# Designing a minibinder for an Enterobacterales RHS repeat-associated core domain-containing protein

Target sequence: MHYNTFRYYAPDAGRFTQQDPIGLMGGLNLYQYAPNPVGWVDPWGLAKCGVGEYKDVGGHHVHGKAGFKNNSSYDPKKGFSISQDYMNKQGWSHQDMTNYQRSAFTDLAKSGRPNTLAEHTKIAVDALKAGGATTKQARDLVAQSLWNLRKQGALTPSNIPWN

Starting binder sequence: MSKARRELADALMLLLLDVVEEGEPDSPFAQRIDELMKKAAKENEPWDKVYEEYQKLLEEYEKKRRQ

A model of the two together, with the target as the first chain:
Amino acid sequence: MHYNTFRYYAPDAGRFTQQDPIGLMGGLNLYQYAPNPVGWVDPWGLAKCGVGEYKDVGGHHVHGKAGFKNNSSYDPKKGFSISQDYMNKQGWSHQDMTNYQRSAFTDLAKSGRPNTLAEHTKIAVDALKAGGATTKQARDLVAQSLWNLRKQGALTPSNIPWN
Amino acid sequence: MSKARRELADALMLLLLDVVEEGEPDSPFAQRIDELMKKAAKENEPWDKVYEEYQKLLEEYEKKRRQ
């Protein structure tokens, strides 16, 4: 098994479960499996690529932070986020993402359906797409956000935002 | 959490993404994935039972997709 088969199976979860800047940058740069993996290496911190923990990059929480505010394991400053600068470079609208989240969480609250991680994850994917991300881009970012939540021990939403 | 449980939780997260991308975040599969991720994260749940539930869930999901 060679190092570059890592993207089909990641038993060490290096690209999705690491919270250090190199791991997040490698996953978002697709260093291990991107079209030009050699060109991704940034020997300086990966937070400069615009994704990572909110305290380092600010911007948009991929899983809305208000959904976890009553979960004692969750720290919103550690939540997986994409910076405003990253969204600007992509041509994505942070406001469209937030508007979608507000609408979708309002619908969840009215629906009577359970407040589950699956519901929050669907909203996270669709909010990124509403902001301009492709399905593949949204899936990649949401996978990293899920690994962030697991590392925090915060896989259970505790609140419906805007409710 | 042990390495085996961590890898199972990671596999369940990818499976969860597949289910929600199909537009079914409230489906029975999504609910079972949510529950099993919580069990995999807890060391007090018997591993043999957690792994059997995962295998059954995966088999049922893959069978449904082939239909």
């Amino acid at each position: 098994m060679h190092y570059n088969t890592f993207r089909y199976y990641a038993p060490d979860a290096g690209r999705f479960t690491q919270q250090d800047p190199i791991g997040l940058m490698g996953g978002l740069n697709l260093y291990q499996y991107a079209p030009n993996p050699v060109g991704w290496v940034d020997p300086w911190g990966l937070a400069k690529c615009g994704v990572g923990e909110y305290k380092d990059v600010g911007g948009h929480h991929v899983h809305g932070k208000a959904g976890f505010k009553n979960n004692s394991s969750y720290d919103p400053k550690k939540g997986f986020s994409i910076s405003q600068d990253y969204m600007n470079k992509q041509g994505w609208s942070h406001q469209d993402m937030t508007n979608y989240q507000r609408s979708a969480f309002t619908d969840l609250a009215k629906s009577g359906r359970p407040n589950t991680l699956a519901e929050h994850t669907k909203i996270a994917v669709d909010a990124l797409k509403a902001g301009g991300a492709t399905t593949k881009q949204a899936r990649d970012l949401v996978a990293q956000s899920l690994w962030n939540l697991r590392k925090q021990g915060a896989l259970t939403p505790s609140n419906i935002p805007w409710n | 959490m042990s390495k085996a449980r961590r890898e199972l939780a990671d596999a369940l997260m990818l499976l969860l993404l597949d289910v929600v991308e199909e537009g079914e975040p409230d489906s029975p599969f999504a609910q079972r994935i949510d529950e099993l991720m919580k069990k995999a994260a807890k060391e007090n749940e018997p591993w043999d039972k957690v792994y059997e539930e995962y295998q059954k869930l995966l088999e049922e999901y893959e069978k449904k997709r082939r239909q």

Every structure here, and every gain, loss or tie in binding, is a computational estimate rather than a measurement.

## L16P

Binder Leu16, in helix 1, rests against target Leu117 and Ala118. How is L16P expected to bind relative to the starting sequence?

Likely far worse, so the start remains the parent sequence, on which the next design is built. No reliable binding pose emerges. Proline probably disrupts the helix while also removing leucine's hydrophobic contacts.

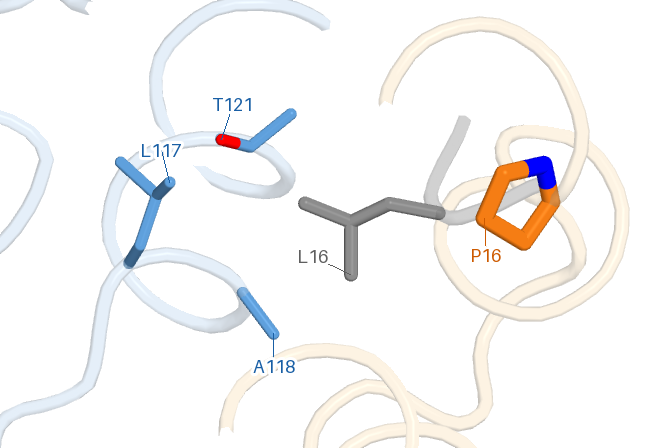
L16P overlaid on the earlier pose, with the old side chain gray, the new one orange, and target Leu117, Ala118 and Thr121 blue. These views use one predicted model apiece and draw its polar contacts as dashes; the text goes by what most predictions agree on, which may be fewer bonds.

## E21A/P25I/D34S

Binder Glu21 (helix 1) forms a salt bridge with target Arg139, and loop residue Pro25 lies against target Ala118, Glu119 and Lys122. Binder Asp34 (helix 2) grazes target Thr116, Leu117 and Ala118. Would E21A/P25I/D34S outcompete the parent sequence?

No, it is predicted to lose badly and is dropped. With no dependable pose and three simultaneous swaps, the cause cannot be assigned.

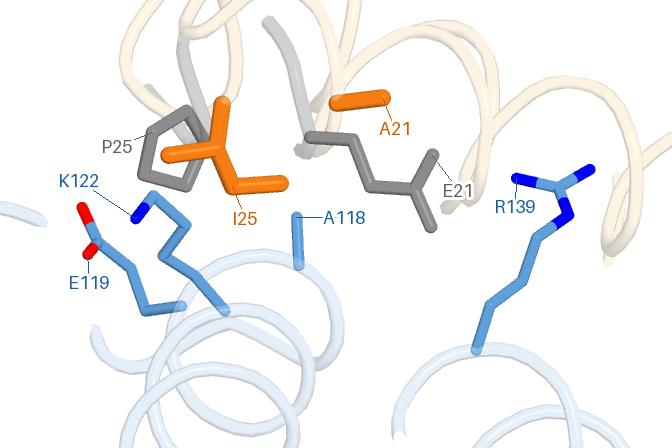
E21A and P25I overlaid on the earlier pose, with target Ala118, Glu119, Lys122 and Arg139.

## L16Y/E21W/A30L

Binder Leu16 contacts target Leu117 and Ala118, Glu21 pairs with target Arg139, and Ala30 (helix 2) brushes target Ala118. Does L16Y/E21W/A30L deserve priority among binders to make?

No, predicted binding falls steeply, and the parent sequence stays. The design finds no convincing pose. All three side chains grow, so crowding is plausible.

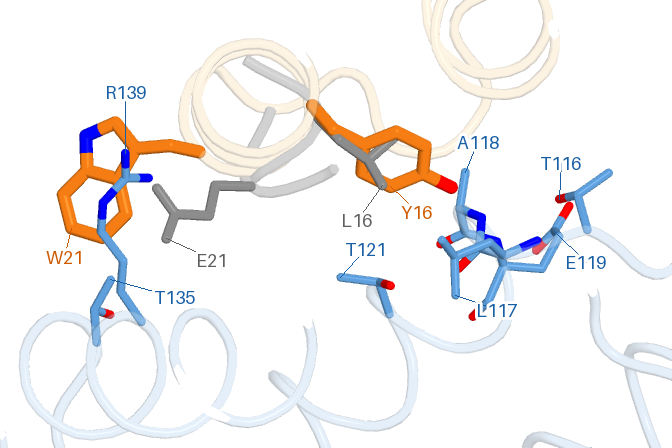
L16Y and E21W overlaid on the earlier pose, with target Leu117, Ala118 and Arg139.

## L17S

Binder Leu17, in helix 1, nestles among target Arg139, Val142, Ala143 and Leu146. True or false: would L17S outperform the parent sequence?

False, it is predicted to do far worse, has no reliable pose and is discarded. Small, polar serine probably cannot cover this largely hydrophobic patch.

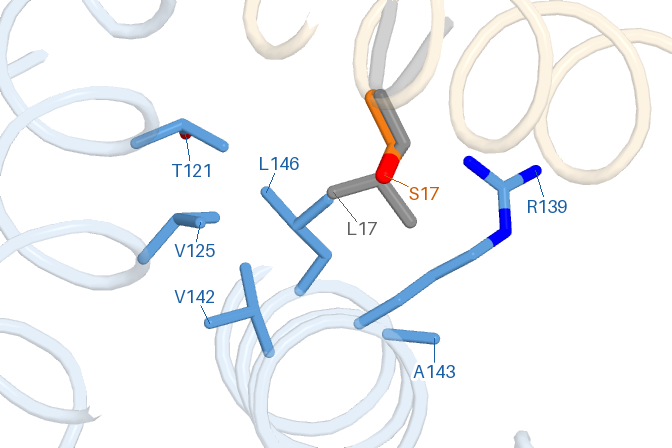
L17S overlaid on the earlier pose, with target Arg139, Val142, Ala143 and Leu146.

## M1Q/G23E/D34S

Binder loop residues Met1 and Gly23 graze target Arg150 and Lys122, respectively, and Asp34 skims target Thr116 through Ala118. If the parent sequence acquires M1Q/G23E/D34S, which way does binding move?

Probably nowhere: the prediction stays about flat, and the swaps are not kept. Gln1 and Glu23 make no lasting contact, and Ser34 only faint ones. The pose shifts, and new packing against target Trp147 and Arg150 may offset lost salt bridges to target Arg150 and Arg113.

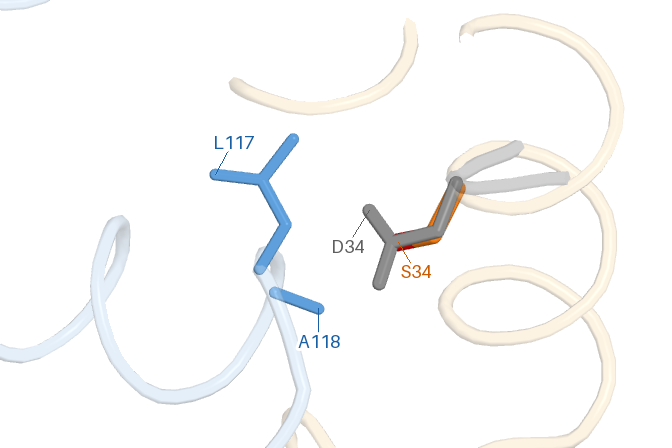
D34S with target Leu117 and Ala118, the old binder overlaid on the new pose.

## R6E

Binder Arg6, in helix 1, only brushes target Arg150. Is R6E any cause for concern?

No, it is predicted to enhance binding and becomes the parent sequence. Glu6 also only brushes that arginine, but the pose shifts and binder Ala9 settles against it. Replacing a positive charge with a negative one probably suits this basic part of the target.

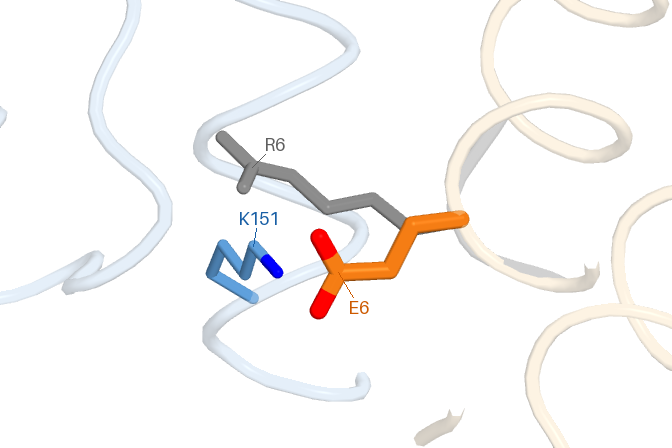
R6E with target Lys151, the old binder overlaid on the new pose.

## M13E

Binder Met13, in helix 1, lies against target Leu146 and Trp147. What is the expected outcome of M13E relative to the parent sequence?

Predicted binding improves, and the swap is carried forward. Glu13 keeps the Leu146 contact and forms a salt bridge with target Arg150, while binder Leu16 gains target Thr121. Glutamate seems to fit because its carbon stem can pack while its tip pairs with arginine.

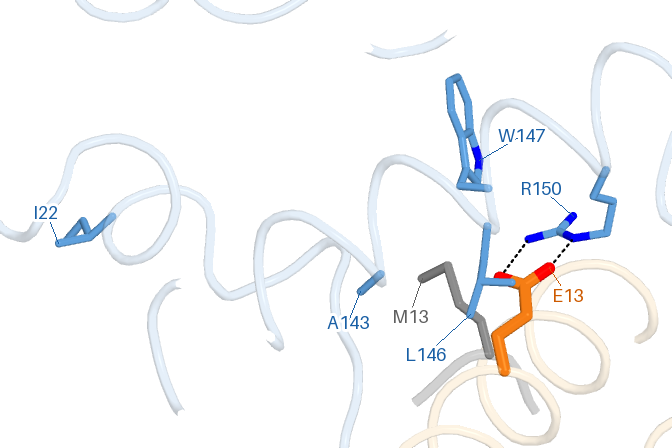
M13E with target Leu146, Trp147 and Arg150.

## A41F

Binder Ala41, in helix 2, just reaches target Leu155. Would A41F outcompete the parent sequence?

No, it is expected to lose, so alanine stays. Phe41 presses against target Arg150 and Leu155 in a shifted pose. The added contacts do not explain the decline, though the ring may crowd the charge pairs around Arg150.

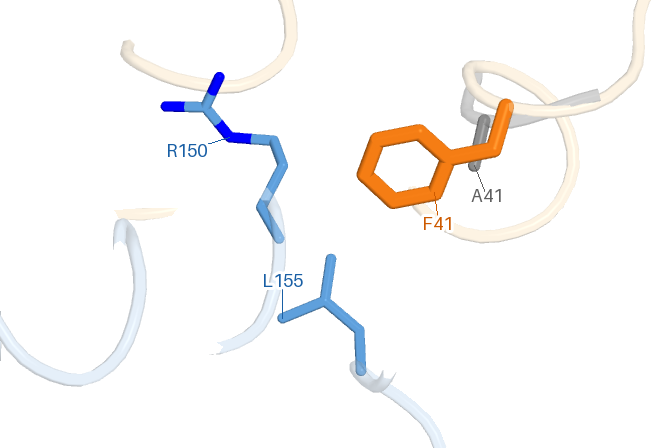
A41F with target Arg150 and Leu155, the old binder overlaid on the new pose.

## L14K/P25E/N44S

Binder Leu14 (helix 1) grazes target Arg139. In the binder's loops, Pro25 contacts target Ala118, Glu119 and Lys122, while Asn44 has no regular target partner. Should L14K/P25E/N44S be prioritized?

Yes, computed binding rises, and all three swaps join the parent sequence. Lys14 lies against target Tyr9, and Glu25 keeps proline's partners despite the like charge of Glu119. As the pose shifts, binder Asp34 gains a hydrogen bond to the backbone of target Leu117. The new contacts may help, but no single swap can be credited.

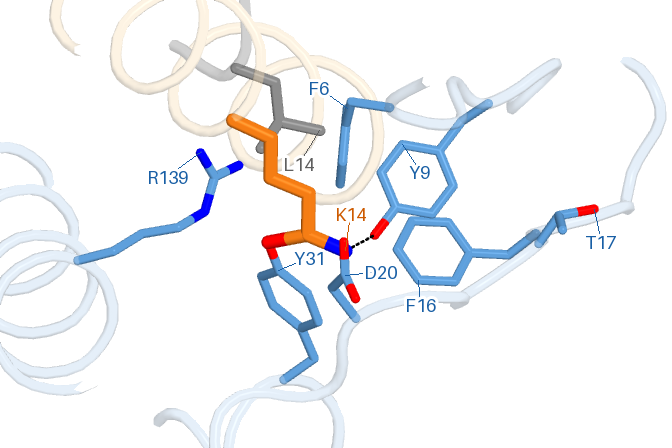
L14K with target Tyr9, Phe16 and Arg139.

## E21T/D26N/D34Q

Binder Glu21 pairs with target Arg139, loop residue Asp26 contacts target Arg113, and Asp34 hydrogen-bonds to the target backbone at Leu117 and Ala118. Is it true that E21T/D26N/D34Q would outperform the parent sequence?

No, the two are predicted to roughly tie, and the parent sequence stays. Thr21 hydrogen-bonds to target Arg139 and Asn26 to target Glu119, while Gln34 keeps both backbone bonds. One set of polar contacts apparently substitutes for another.

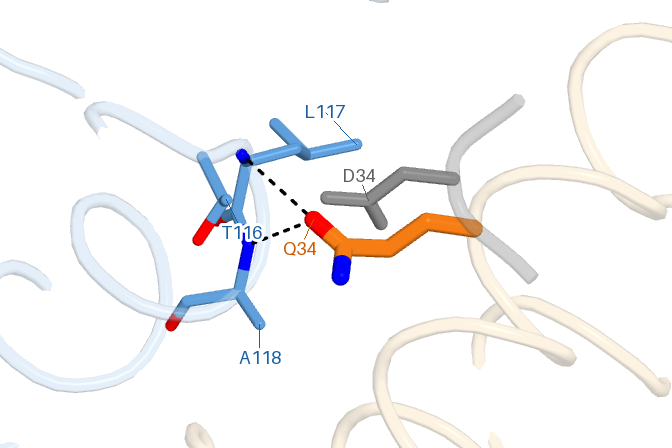
D34Q with target Thr116, Leu117 and Ala118.

## K38E

Binder Lys38, in helix 2, leans on target Thr156. Which way would binding move with K38E?

It stays about level in the prediction, so lysine is retained. Glu38 hydrogen-bonds to that threonine's side chain and backbone, but such bonds may merely replace ones made with water.

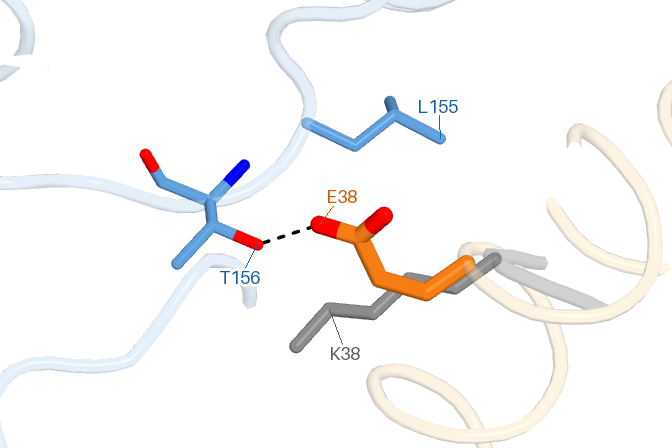
K38E with target Leu155 and Thr156.

## L17V

Binder Leu17 contacts target Arg139, Val142, Ala143 and Leu146. Is L17V any cause for concern?

No, it leaves modelled binding about the same, though it is not adopted. Val17 reaches only Arg139 and Val142, and binder Glu21 loses its salt bridge. Given serine's result, hydrophobic character seems to matter more here than leucine's full length.

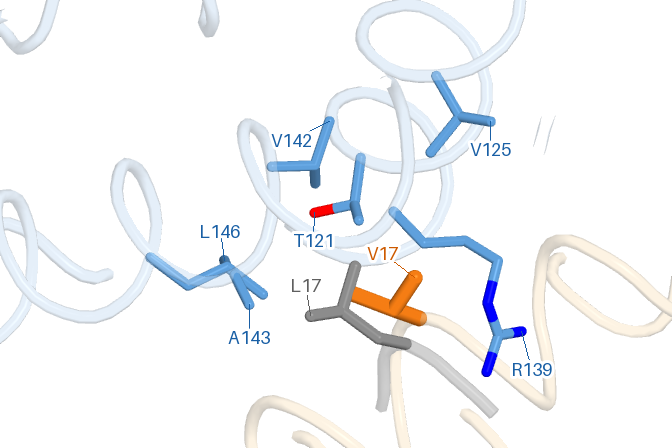
L17V with target Arg139, Val142, Ala143 and Leu146.

## E13M/D18S/K38E

In binder helix 1, Glu13 and Asp18 form salt bridges with target Arg150 and Arg139, respectively. Binder Lys38 touches target Thr156. How is E13M/D18S/K38E expected to compare with the parent sequence?

Predicted binding is severely impaired, and the design is dropped. In a different pose, Met13 meets target Phe6, Ala143, Gln144 and Trp147, Ser18 hardly reaches Arg139, and Glu38 has no lasting contact. Since K38E alone is neutral, losing one or both salt bridges is the likelier cause.

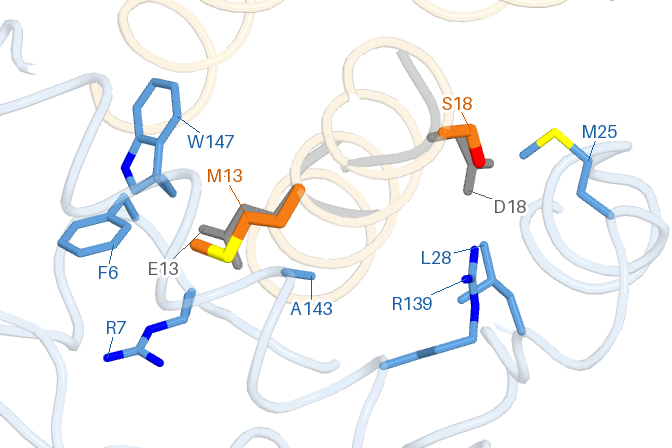
E13M and D18S with target Phe6, Arg139, Ala143 and Trp147, the old binder overlaid on the new pose.

## D34Y

Binder Asp34 sits against target Leu117 and Ala118, hydrogen-bonding to their backbone. Would D34Y outcompete the parent sequence?

No, it is predicted to lose, and aspartate stays. Tyr34 contacts target Leu117 and Leu155 and hydrogen-bonds to target Thr156, but the backbone bonds vanish and binder Met37 and Lys38 each lose a contact. Serine and glutamine are tolerated here in combination designs, so the ring's bulk is the probable problem.

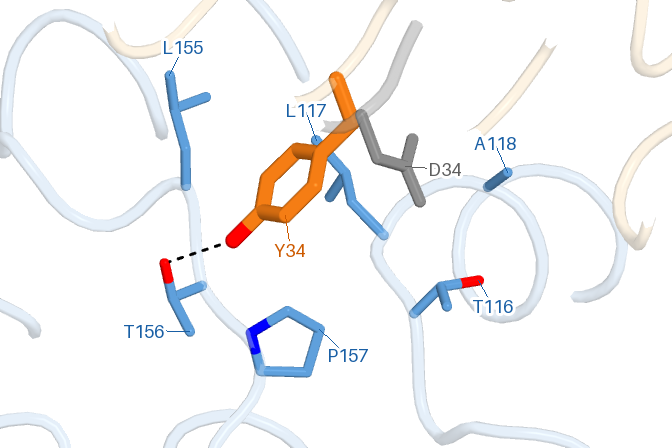
D34Y with target Leu117, Ala118, Leu155 and Thr156.

## R65E

Binder Arg65, in helix 3, has no consistent contact with the target. Does R65E merit priority?

Not particularly: computed binding is essentially unchanged, and the swap is not kept. Binder Glu7 meets target Tyr9 as the pose shifts, but Glu65 finds no stable partner, which probably explains the tie.

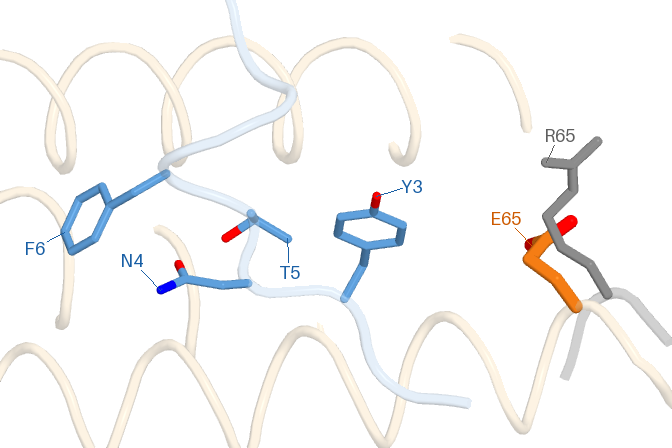
R65E with target Tyr3, Asn4, Thr5 and Phe6.

## E6K/E13R/Y51K

Binder Glu6 by now forms salt bridges with target Arg150 and Lys151, and Glu13 also pairs with Arg150. Binder Tyr51 (helix 3) has no regular target partner. Is it true that E6K/E13R/Y51K would outperform the parent sequence?

No, it is predicted to underperform and is set aside. The binder docks differently, with Arg13 against target Ala143, Gln144 and Trp147 and neither new lysine in lasting contact. Repulsion from the target's basic patch is a likely cause, though no swap is isolated.

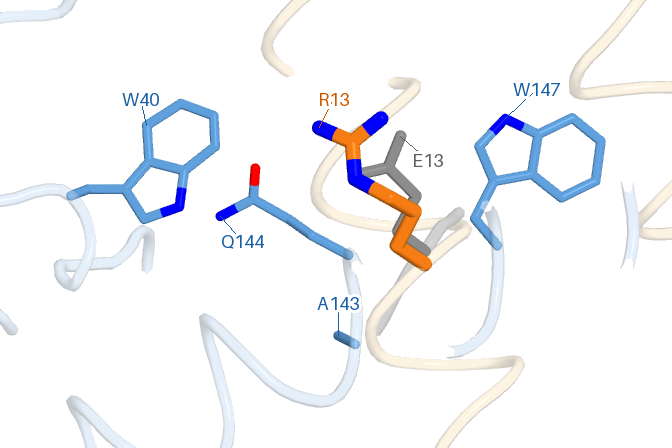
E13R with target Ala143, Gln144 and Trp147, the old binder overlaid on the new pose.

## E21R

Binder Glu21 lies along target Arg139 and forms a salt bridge with it. If the parent sequence acquires E21R, where does binding go?

Sharply downward in the prediction, so glutamate stays. No trustworthy pose is found. Other designs lose this salt bridge without penalty, which suggests that the trouble is a large positive side chain facing another arginine.

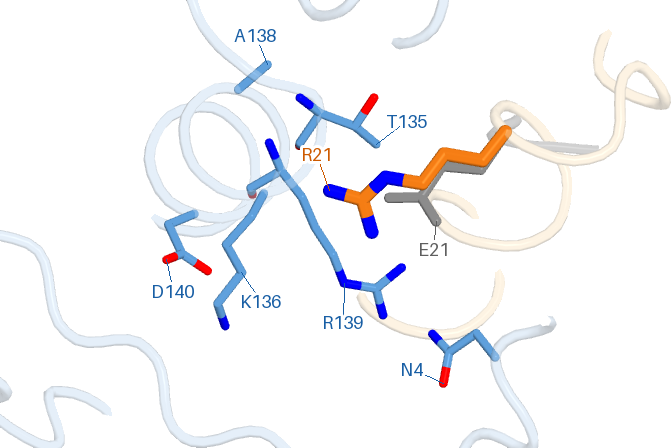
E21R overlaid on the earlier pose, with target Thr135, Lys136 and Arg139.

## R6E/M13E/L14K/P25E/N44S

The best design overall carries these five swaps and is predicted to bind far better than the start, with a confidently modelled interface.

Final binder sequence: MSKAREELADALEKLLLDVVEEGEEDSPFAQRIDELMKKAAKESEPWDKVYEEYQKLLEEYEKKRRQ

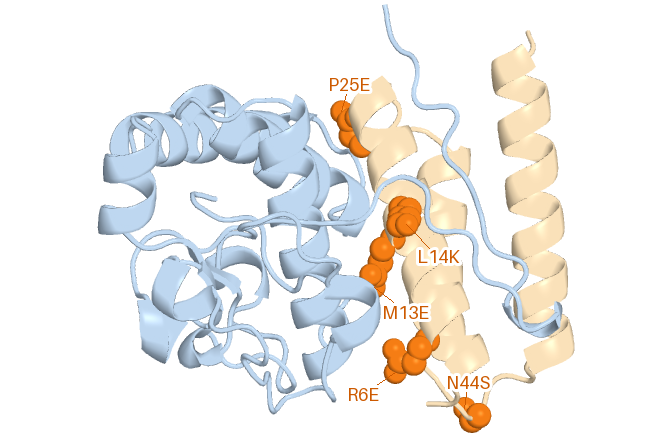
The final complex, with the target pale blue, the binder pale orange and the side chains that differ from the start as orange spheres.

## What this target wants from a binder

The predictions favor a binder helix with a hydrophobic center flanked by acidic residues. Binder Leu16 and Leu17 cover the target surface around Leu117, Ala118, Val142 and Leu146, with valine also acceptable at 17. On one side, glutamates at 6 and 13 each improve predicted binding near target Arg150 and Lys151. On the other, binder Asp18 and Glu21 face target Arg139, although a design with threonine at 21 holds level. In helix 2, position 34 suits a polar residue of modest size that can approach the target backbone at Leu117 and Ala118.

The predictions disfavor proline at binder position 16, serine at 17, arginine at 21 and aromatic rings at 34 or 41. Positive charges at 6 and 13 also look unfavorable, though they are tested only in combination.